Q: The target is the FAD-binding FR-type domain of the ferredoxin--NAD(P)(+) reductase component of Pseudomonas putida naphthalene 1,2-dioxygenase.

Target sequence: ARIIKGTVVAVESPTHDIRRLRVRLSKPFEFSPGQYATLQFSPEHARPYSMAGLPDDQEMEFHIRKVPGGRVTEYVFEHVREGTSIKLSGPLGTAYLR

Starting antibody Fv, with heavy (HC) and light (LC) chains each numbered sequentially: VH: QVQLVQSGAEVKKPGASVKVSCKGSGYTFTRHAMHWVRQAPGQRLEWIGEIGTYNGIAKYNQKFKGRVTLTVDISASTAYMELSSLRSEDTAVYYCARENDDDTLDIWGQGTLVTVSS VL: DVVMTQSPLSLPVTPGEPASISCRSSQSLLSFHGYNFLNWYLQKPGQSPQLLIYGGSNRDSGVPDRFSGSGSGTDFTLKISRVEAEDVGVYYCMQNLFEPDTFGQGTKVEIK

Predicted complex (target, then binder):
């Protein structure tokens, strides 16, 4: 899996418990529908998320649902904003968690 | 043969600016971010910043207090580093280095000596 | 900034003998997916740095297997099982988890 740096360029809240992050990557990142990436928002806050976006976009989109008491998602809602640097690892297939 | 070729040595006075070029060849330029690192005589390596060659987004070491600007010219497969308001402590060899898929610097340019003196 | 501290700073060695270089980070470089953002470079006399080890323990392509990296979190080691004359130079550890990326002071390995 590749490790890629990204910068959050937009933070939107389509609902009270979903953040939509748009992330501009330092280099091109190919993926297929249904694949996911592990997003690391800080050294202690990383989780896998499904990827959205178009092949020609310079941005990738992630939807993050807040989980009450969820350490990573609460960090995202509290600290992740435009300009936040993140690291991504992937792409990871939708293949089967056994 | 993946290669990064940098512009030649420069001698500058304090207060001037310098722009160092780094031309990549033998690979798809836009698939690899470019980093800049310097080394003052007898000192450790120091990270200056990086630029996404795909999208032109740069990140900088704040130590340089906005004195550095990174740019790319995709059509020429060339990255640039400009450092302004030069001081004697900016005397160093400046390297460009390509980022690989594992977020490491696998190919380095030959270095460009920048000497800042009165 | 994350401080990277190497020891020793000077390492005279006899060819054929092992060498060991320590690198300590002021913050953990281990991510949640088990990757250590710690790299080792060699700068031979008069040359640009070259990548040896990435992710704490992975040798870059073409790097001889006498070089090995170990450690996790804050403490890392580069070992050369049998030093050869071509191994002389300055070895740097480098972290790339926290911005800015930072390097250790370097360890000069030389033949005694």
């Amino acid at each position: 899996a590749r490790i890629i740096k990204g910068t959050v360029v937009a933070v939107e809240s389509p609902t009270h418990d979903i953040r939509r992050l748009r992330v501009r990557l330092s280099k091109p990142f190919e993926f297929s529908p249904g694949q996911y990436a592990t997003l690391q928002f800080s050294p202690e806050h990383a989780r896998p998320y499904s990827m959205a976006g178009l092949p020609d976009d310079q941005e990738m989109e992630f939807h993050i649902r807040k989980v009450p008491g969820g350490r990573v998602t609460e960090y995202v809602f509290e600290h992740v904003r435009e300009g936040t640097s993140i690291k991504l690892s992937g792409p990871l297939g939708t293949a089967y968690l056994r | 043969q993946v290669q990064l070729v940098q512009s030649g040595a420069e001698v500058k006075k304090p207060g001037a600016s310098v722009k160092v070029s780094c031309k990549g060849s033998g690979y798809t330029f836009t698939r690899h971010a470019m980093h800049w690192v310097r080394q003052a005589p007898g000192q450790r390596l120091e990270w200056i910043g990086e630029i996404g060659t795909y999208n032109g987004i740069a990140k900088y070491n704040q130590k340089f207090k906005g004195r550095v600007t990174l740019t790319v010219d995709i059509s020429a497969s060339t990255a640039y580093m400009e450092l302004s308001s030069l001081r004697s402590e900016d005397t160093a060899v400046y390297y460009c280095a390509r980022e690989n898929d594992d977020d490491t610097l696998d190919i380095w340019g030959q270095g460009t000596l920048v000497t800042v003196s009165s | 900034d994350v401080v990277m501290t190497q020891s020793p700073l000077s390492l005279p060695v006899t060819p054929g003998e092992p060498a060991s270089i320590s690198c300590r980070s002021s913050q953990s470089l281990l991510s949640f997916h088990g990757y250590n953002f710690l790299n080792w470079y060699l700068q031979k006399p008069g040359q640009s740095p070259q990548l040896l080890i990435y992710g704490g323990s992975n040798r870059d392509s073409g790097v001889p297997d006498r070089f090995s990296g170990s450690g996790s979190g804050t403490d890392f080691t580069l070992k050369i099982s049998r030093v050869e004359a071509e191994d002389v130079g300055v070895y740097y550890c480098m972290q790339n988890l926290f911005e800015p990326d930072t390097f250790g002071q370097g360890t000069k390995v030389e033949i005694k």

A: All structures and outcomes here come from comparing computed models, not from measurement.

Q: Which way do HC R31L and LC Y35L together shift affinity?

A: Downward; affinity likely drops. Leucines replace a charge in CDR-H1 and a ring in CDR-L1. Neither this variant nor the start has a reliable pose, so contacts cannot explain it.

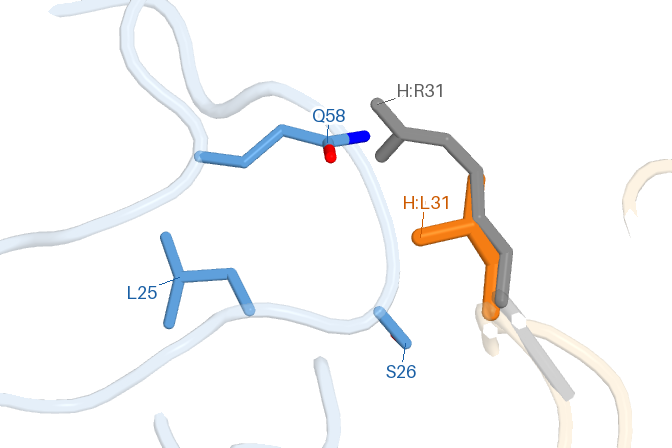
HC R31L near target L25, S26 and Q58, with the old binder overlaid on the new pose (old side chain gray, new orange, target blue). Throughout, dashed lines are the polar contacts of just the one model drawn; the description keeps to bonds found in a majority of the models.

Q: How do LC F32Y and LC F98W affect complex formation?

A: It is predicted to be disfavoured. Both aromatics grow, in CDR-L1 and CDR-L3, and the binding mode stays unresolved.

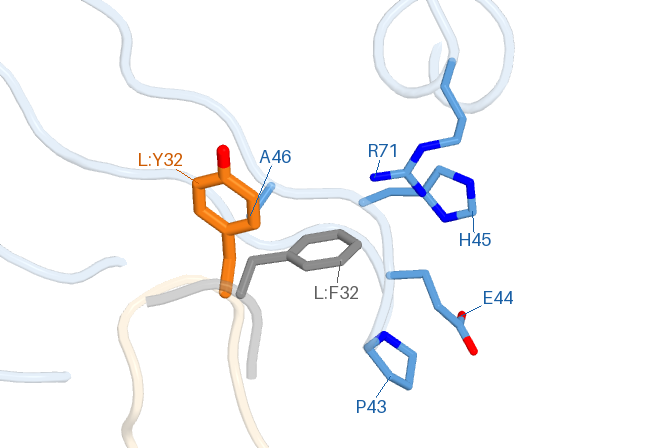
LC F32Y near target P43, E44, H45 and A46.

Q: Is LC Y35E a gain, a loss or neutral for binding?

A: A predicted loss. An acid replaces the CDR-L1 ring, with no dependable contacts to interpret.

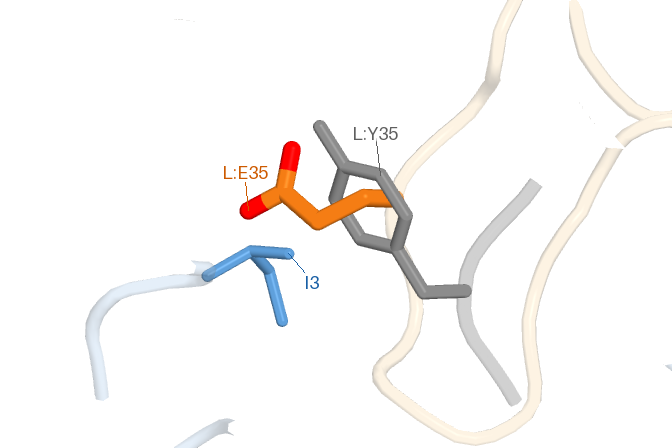
LC Y35E beside target I3.

Q: Is LC H33D likely to make the binder stickier?

A: No, likely less sticky. This also adds negative charge to CDR-L1, and placement remains uncertain.

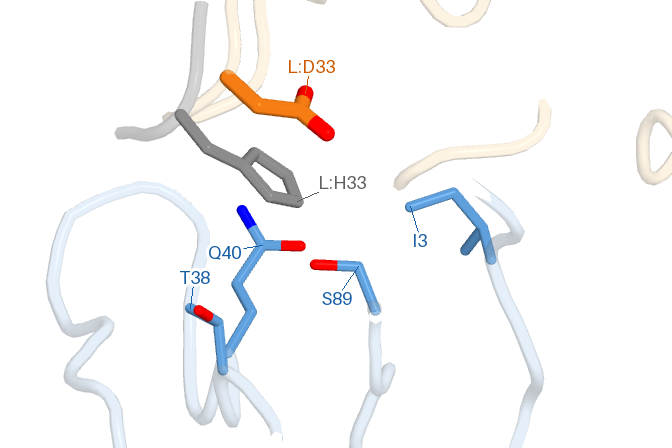
LC H33D near target I3, T38, Q40 and S89.

Q: Where does HC K59Y move affinity?

A: Likely downward. CDR-H2 trades a flexible cation for a ring without settling the pose. The start remains the incumbent.

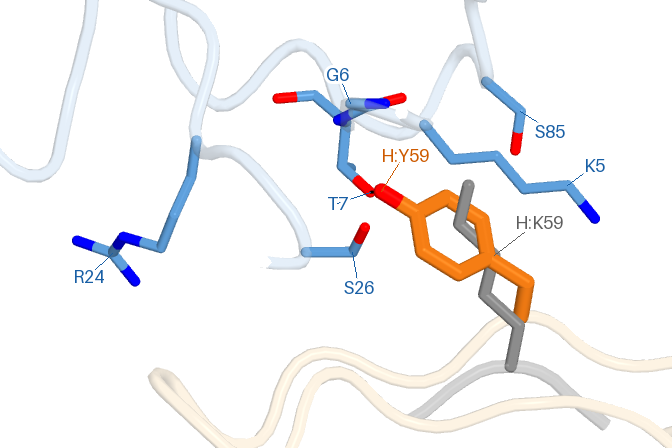
HC K59Y near target K5, T7 and S85.

Q: What does HC E99T do to complex formation?

A: It is predicted to be favoured, and this variant becomes the incumbent. A credible pose emerges, although the CDR-H3 threonine only grazes target K27. Removing glutamate's charge or length may matter more than anything threonine adds.

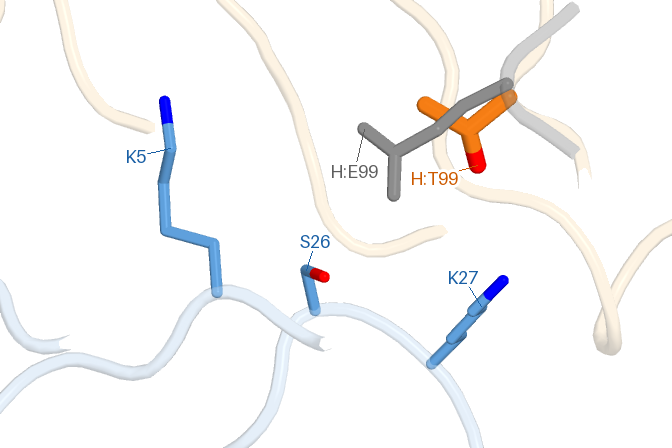
HC E99T near target K5, S26 and K27.

Q: Gain, loss or neutral for HC A33L?

A: A large predicted loss. The CDR-H1 alanine rests against target S26, and with leucine the pose becomes unreliable, suggesting little spare room.

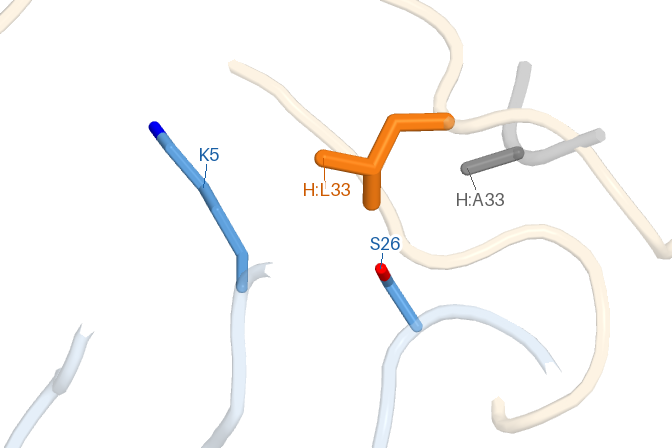
HC A33L beside target K5 and S26.

Q: Do HC R31N and HC N55T make it stickier?

A: No, likely far less sticky. In the incumbent, HC R31 forms a salt bridge with target E30, while HC N55 in CDR-H2 hydrogen-bonds to the target L25 backbone and touches Q58. The variant has no trustworthy pose, and neither mutation can be blamed alone.

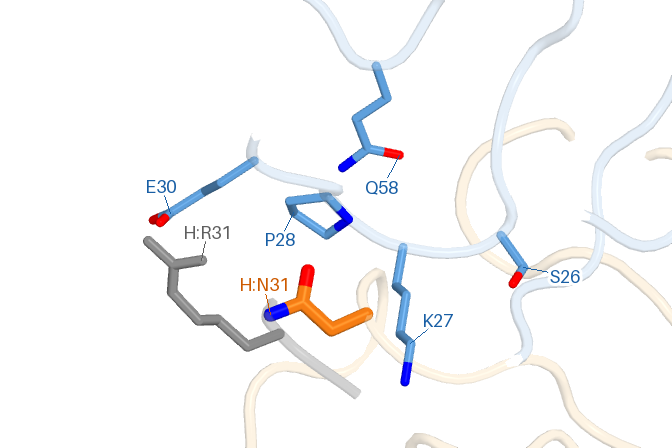
HC R31N near target K27, P28 and E30.

Q: In which direction does HC I57F shift affinity?

A: Upward; affinity likely rises sharply, making this the incumbent. The CDR-H2 isoleucine contacts only target R24, whereas phenylalanine covers T7, V9 and R24. A broad ring plausibly suits this strand surface. HC K59 moves its hydrogen bond from the target G83 backbone to T7, LC E99 gains a salt bridge with target K5, and HC D101 loses one with target K27.

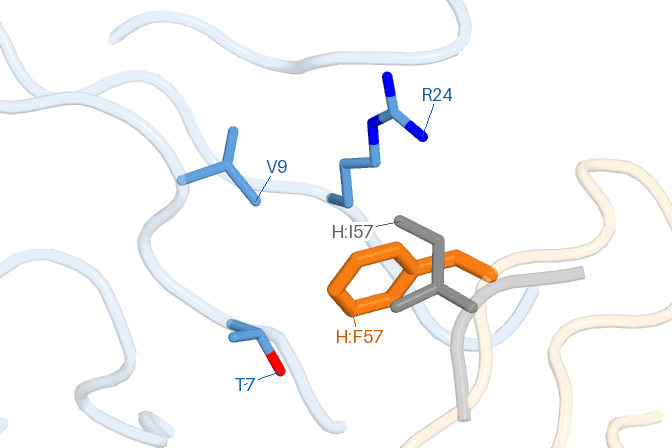
HC I57F beside target T7, V9 and R24.

Q: How does complex formation fare with HC Y54I and HC N100D?

A: It is predicted to be strongly disfavoured. HC Y54 in CDR-H2 lies against target S26, K27, P28 and Q58, and the HC N100 backbone in CDR-H3 hydrogen-bonds to target K27. The variant cannot be placed reliably; the lost ring, the added charge or both may be responsible.

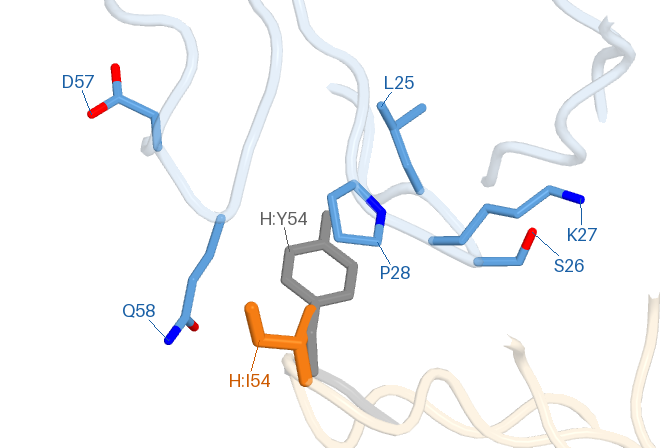
HC Y54I overlaid on the earlier pose, near target S26, K27, P28 and Q58.

Q: How would you label HC D101M with LC L97Y?

A: A large predicted loss. In CDR-H3, methionine meets target R2, but the backbone hydrogen bond with target I3 goes. In CDR-L3, tyrosine exchanges leucine's contact with target P43 for hydrogen bonds to Q40 and K87, plus packing against K87. HC Y54 leaves target S26 and K27, and HC D102 releases target A1. The new contacts apparently fail to compensate.

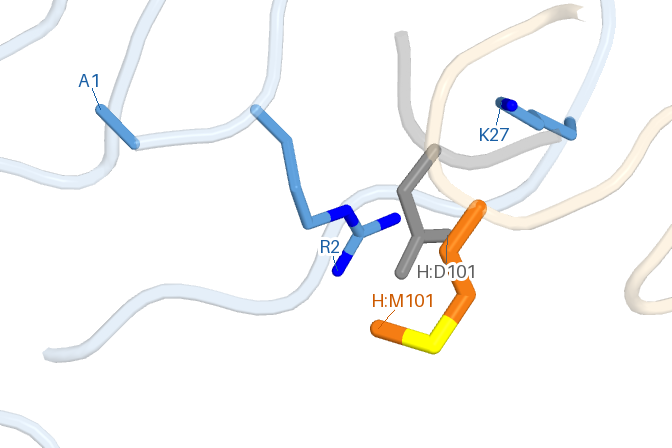
HC D101M near target A1, R2 and K27.

Q: Is the binder stickier with HC Y54G and LC F32S?

A: No, likely less sticky. Glycine gives up tyrosine's packing along target S26 to P28 and just brushes Q58. Serine trades phenylalanine's contacts with target T38 and Q40 for one with E44 and a backbone hydrogen bond with P43. Contacts elsewhere shift both ways, but losing two rings probably outweighs the additions.

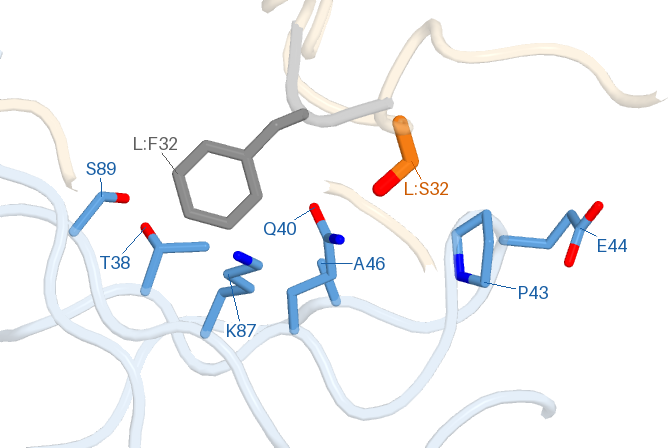
LC F32S near target T38, Q40, P43 and E44.

Q: Which way does affinity go with HC G52D and LC Y35L?

A: Likely steeply downward. HC G52 in CDR-H2 skims target S26, and LC Y35 leans on target I3; the variant has no dependable pose. Aspartate may crowd the interface, or leucine may cover I3 poorly.

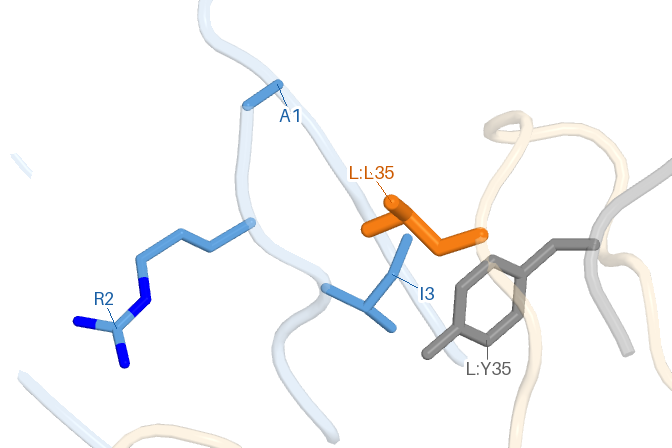
LC Y35L near target A1, R2 and I3.

Q: What do HC F57V and LC F32L mean for complex formation?

A: It is predicted to be strongly disfavoured. Smaller aliphatic groups replace one ring on target T7, V9 and R24 and another on T38 and Q40. The pose becomes uncertain, perhaps because less surface is covered.

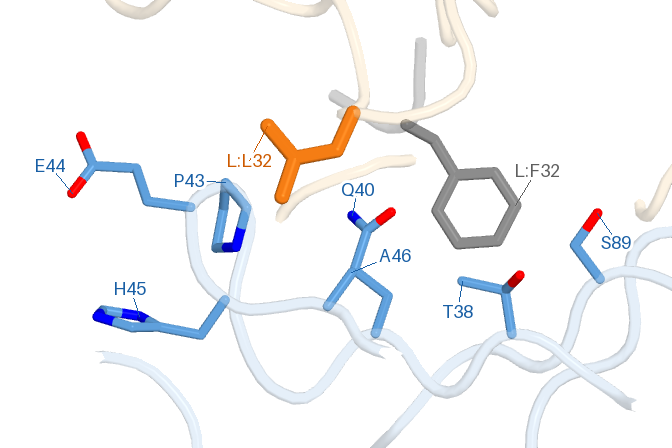
LC F32L near target T38, Q40, P43 and S89.

Q: Is HC R31S with LC S31G a gain, a loss or neutral?

A: A predicted gain, and the new incumbent. HC S31 gives up the salt bridge with target E30 and only grazes K27 and P28. LC G31, like the serine before it, hardly reaches target Q40 and P43. However, HC D101 regains its salt bridge with target K27, and LC F32 adds contact with target I3 and a backbone hydrogen bond to Q40. Smaller residues may let the loops settle closer, though neither mutation is isolated.

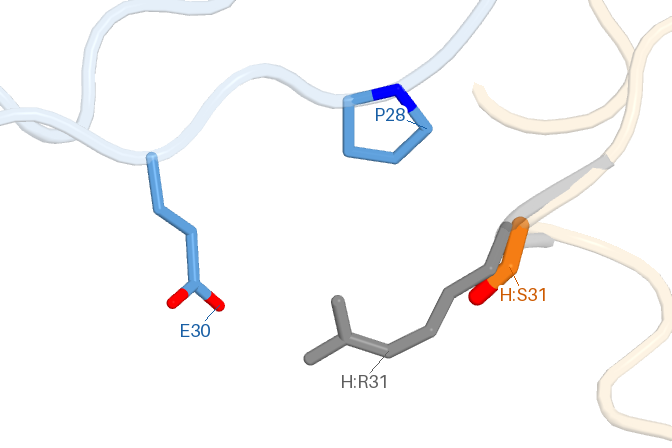
HC R31S near target P28 and E30.

Q: Are HC Y54V and LC F32L likely to make it stickier?

A: No, likely far less sticky. Valine contacts only target Q58, losing tyrosine's hydrogen bond to the L25 backbone and its packing along S26 to P28. Leucine keeps target I3, Q40 and K87 but loses T38, A46, L88 and S89. Reduced coverage at either site could explain the drop.

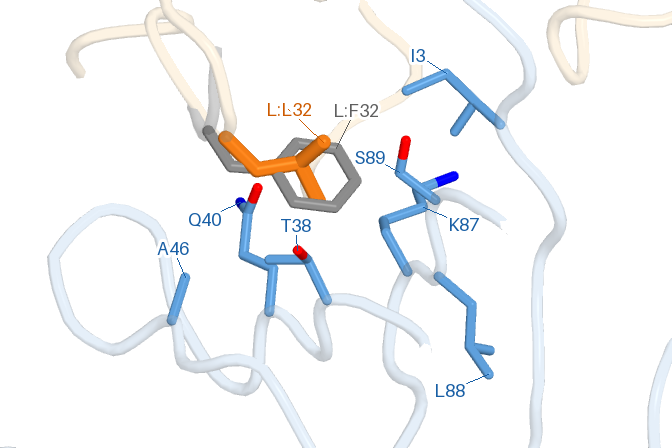
LC F32L near target I3, T38, Q40, K87 and S89.

Q: Which design is best overall?

A: The one carrying HC R31S, HC I57F, HC E99T and LC S31G, which has a confident modelled interface and is predicted to bind far better than the start.

Its sequence: VH: QVQLVQSGAEVKKPGASVKVSCKGSGYTFTSHAMHWVRQAPGQRLEWIGEIGTYNGFAKYNQKFKGRVTLTVDISASTAYMELSSLRSEDTAVYYCARTNDDDTLDIWGQGTLVTVSS VL: DVVMTQSPLSLPVTPGEPASISCRSSQSLLGFHGYNFLNWYLQKPGQSPQLLIYGGSNRDSGVPDRFSGSGSGTDFTLKISRVEAEDVGVYYCMQNLFEPDTFGQGTKVEIK

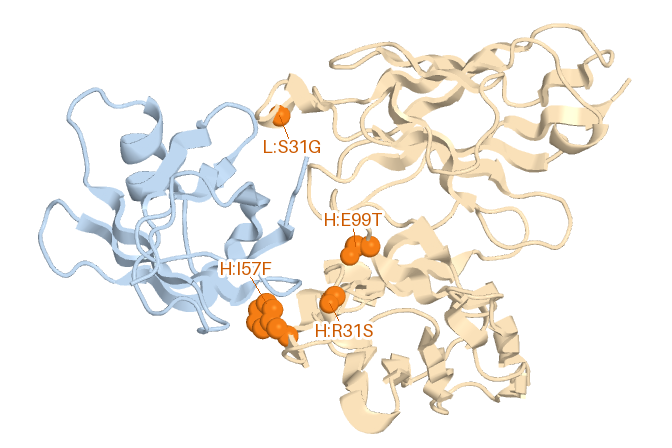
The final complex, with the target pale blue, the binder pale orange and side chains that differ from the start as orange spheres.

Q: What does this target want from a binder?

A: The predictions favour aromatic rings on three patches: HC F57 on target T7, V9 and R24; HC Y54 along the target S26 to P28 loop; and LC F32 across target I3, T38, Q40 and K87 to S89. Only HC F57 is supported by an isolated mutation.

Around these, acids meet lysines: HC E50 and LC E99 pair with target K5, HC D101 with target K27, and HC D103 with target K87. Yet acid is not welcome everywhere, since threonine is preferred to glutamate at HC 99.

The models also favour small residues at HC A33, at HC S31 and LC G31 together, and possibly at HC G52. They argue against bulk beside target S26, against shrinking the three rings, and against adding contacts at the expense of those holding the target's N-terminus and K27 loop.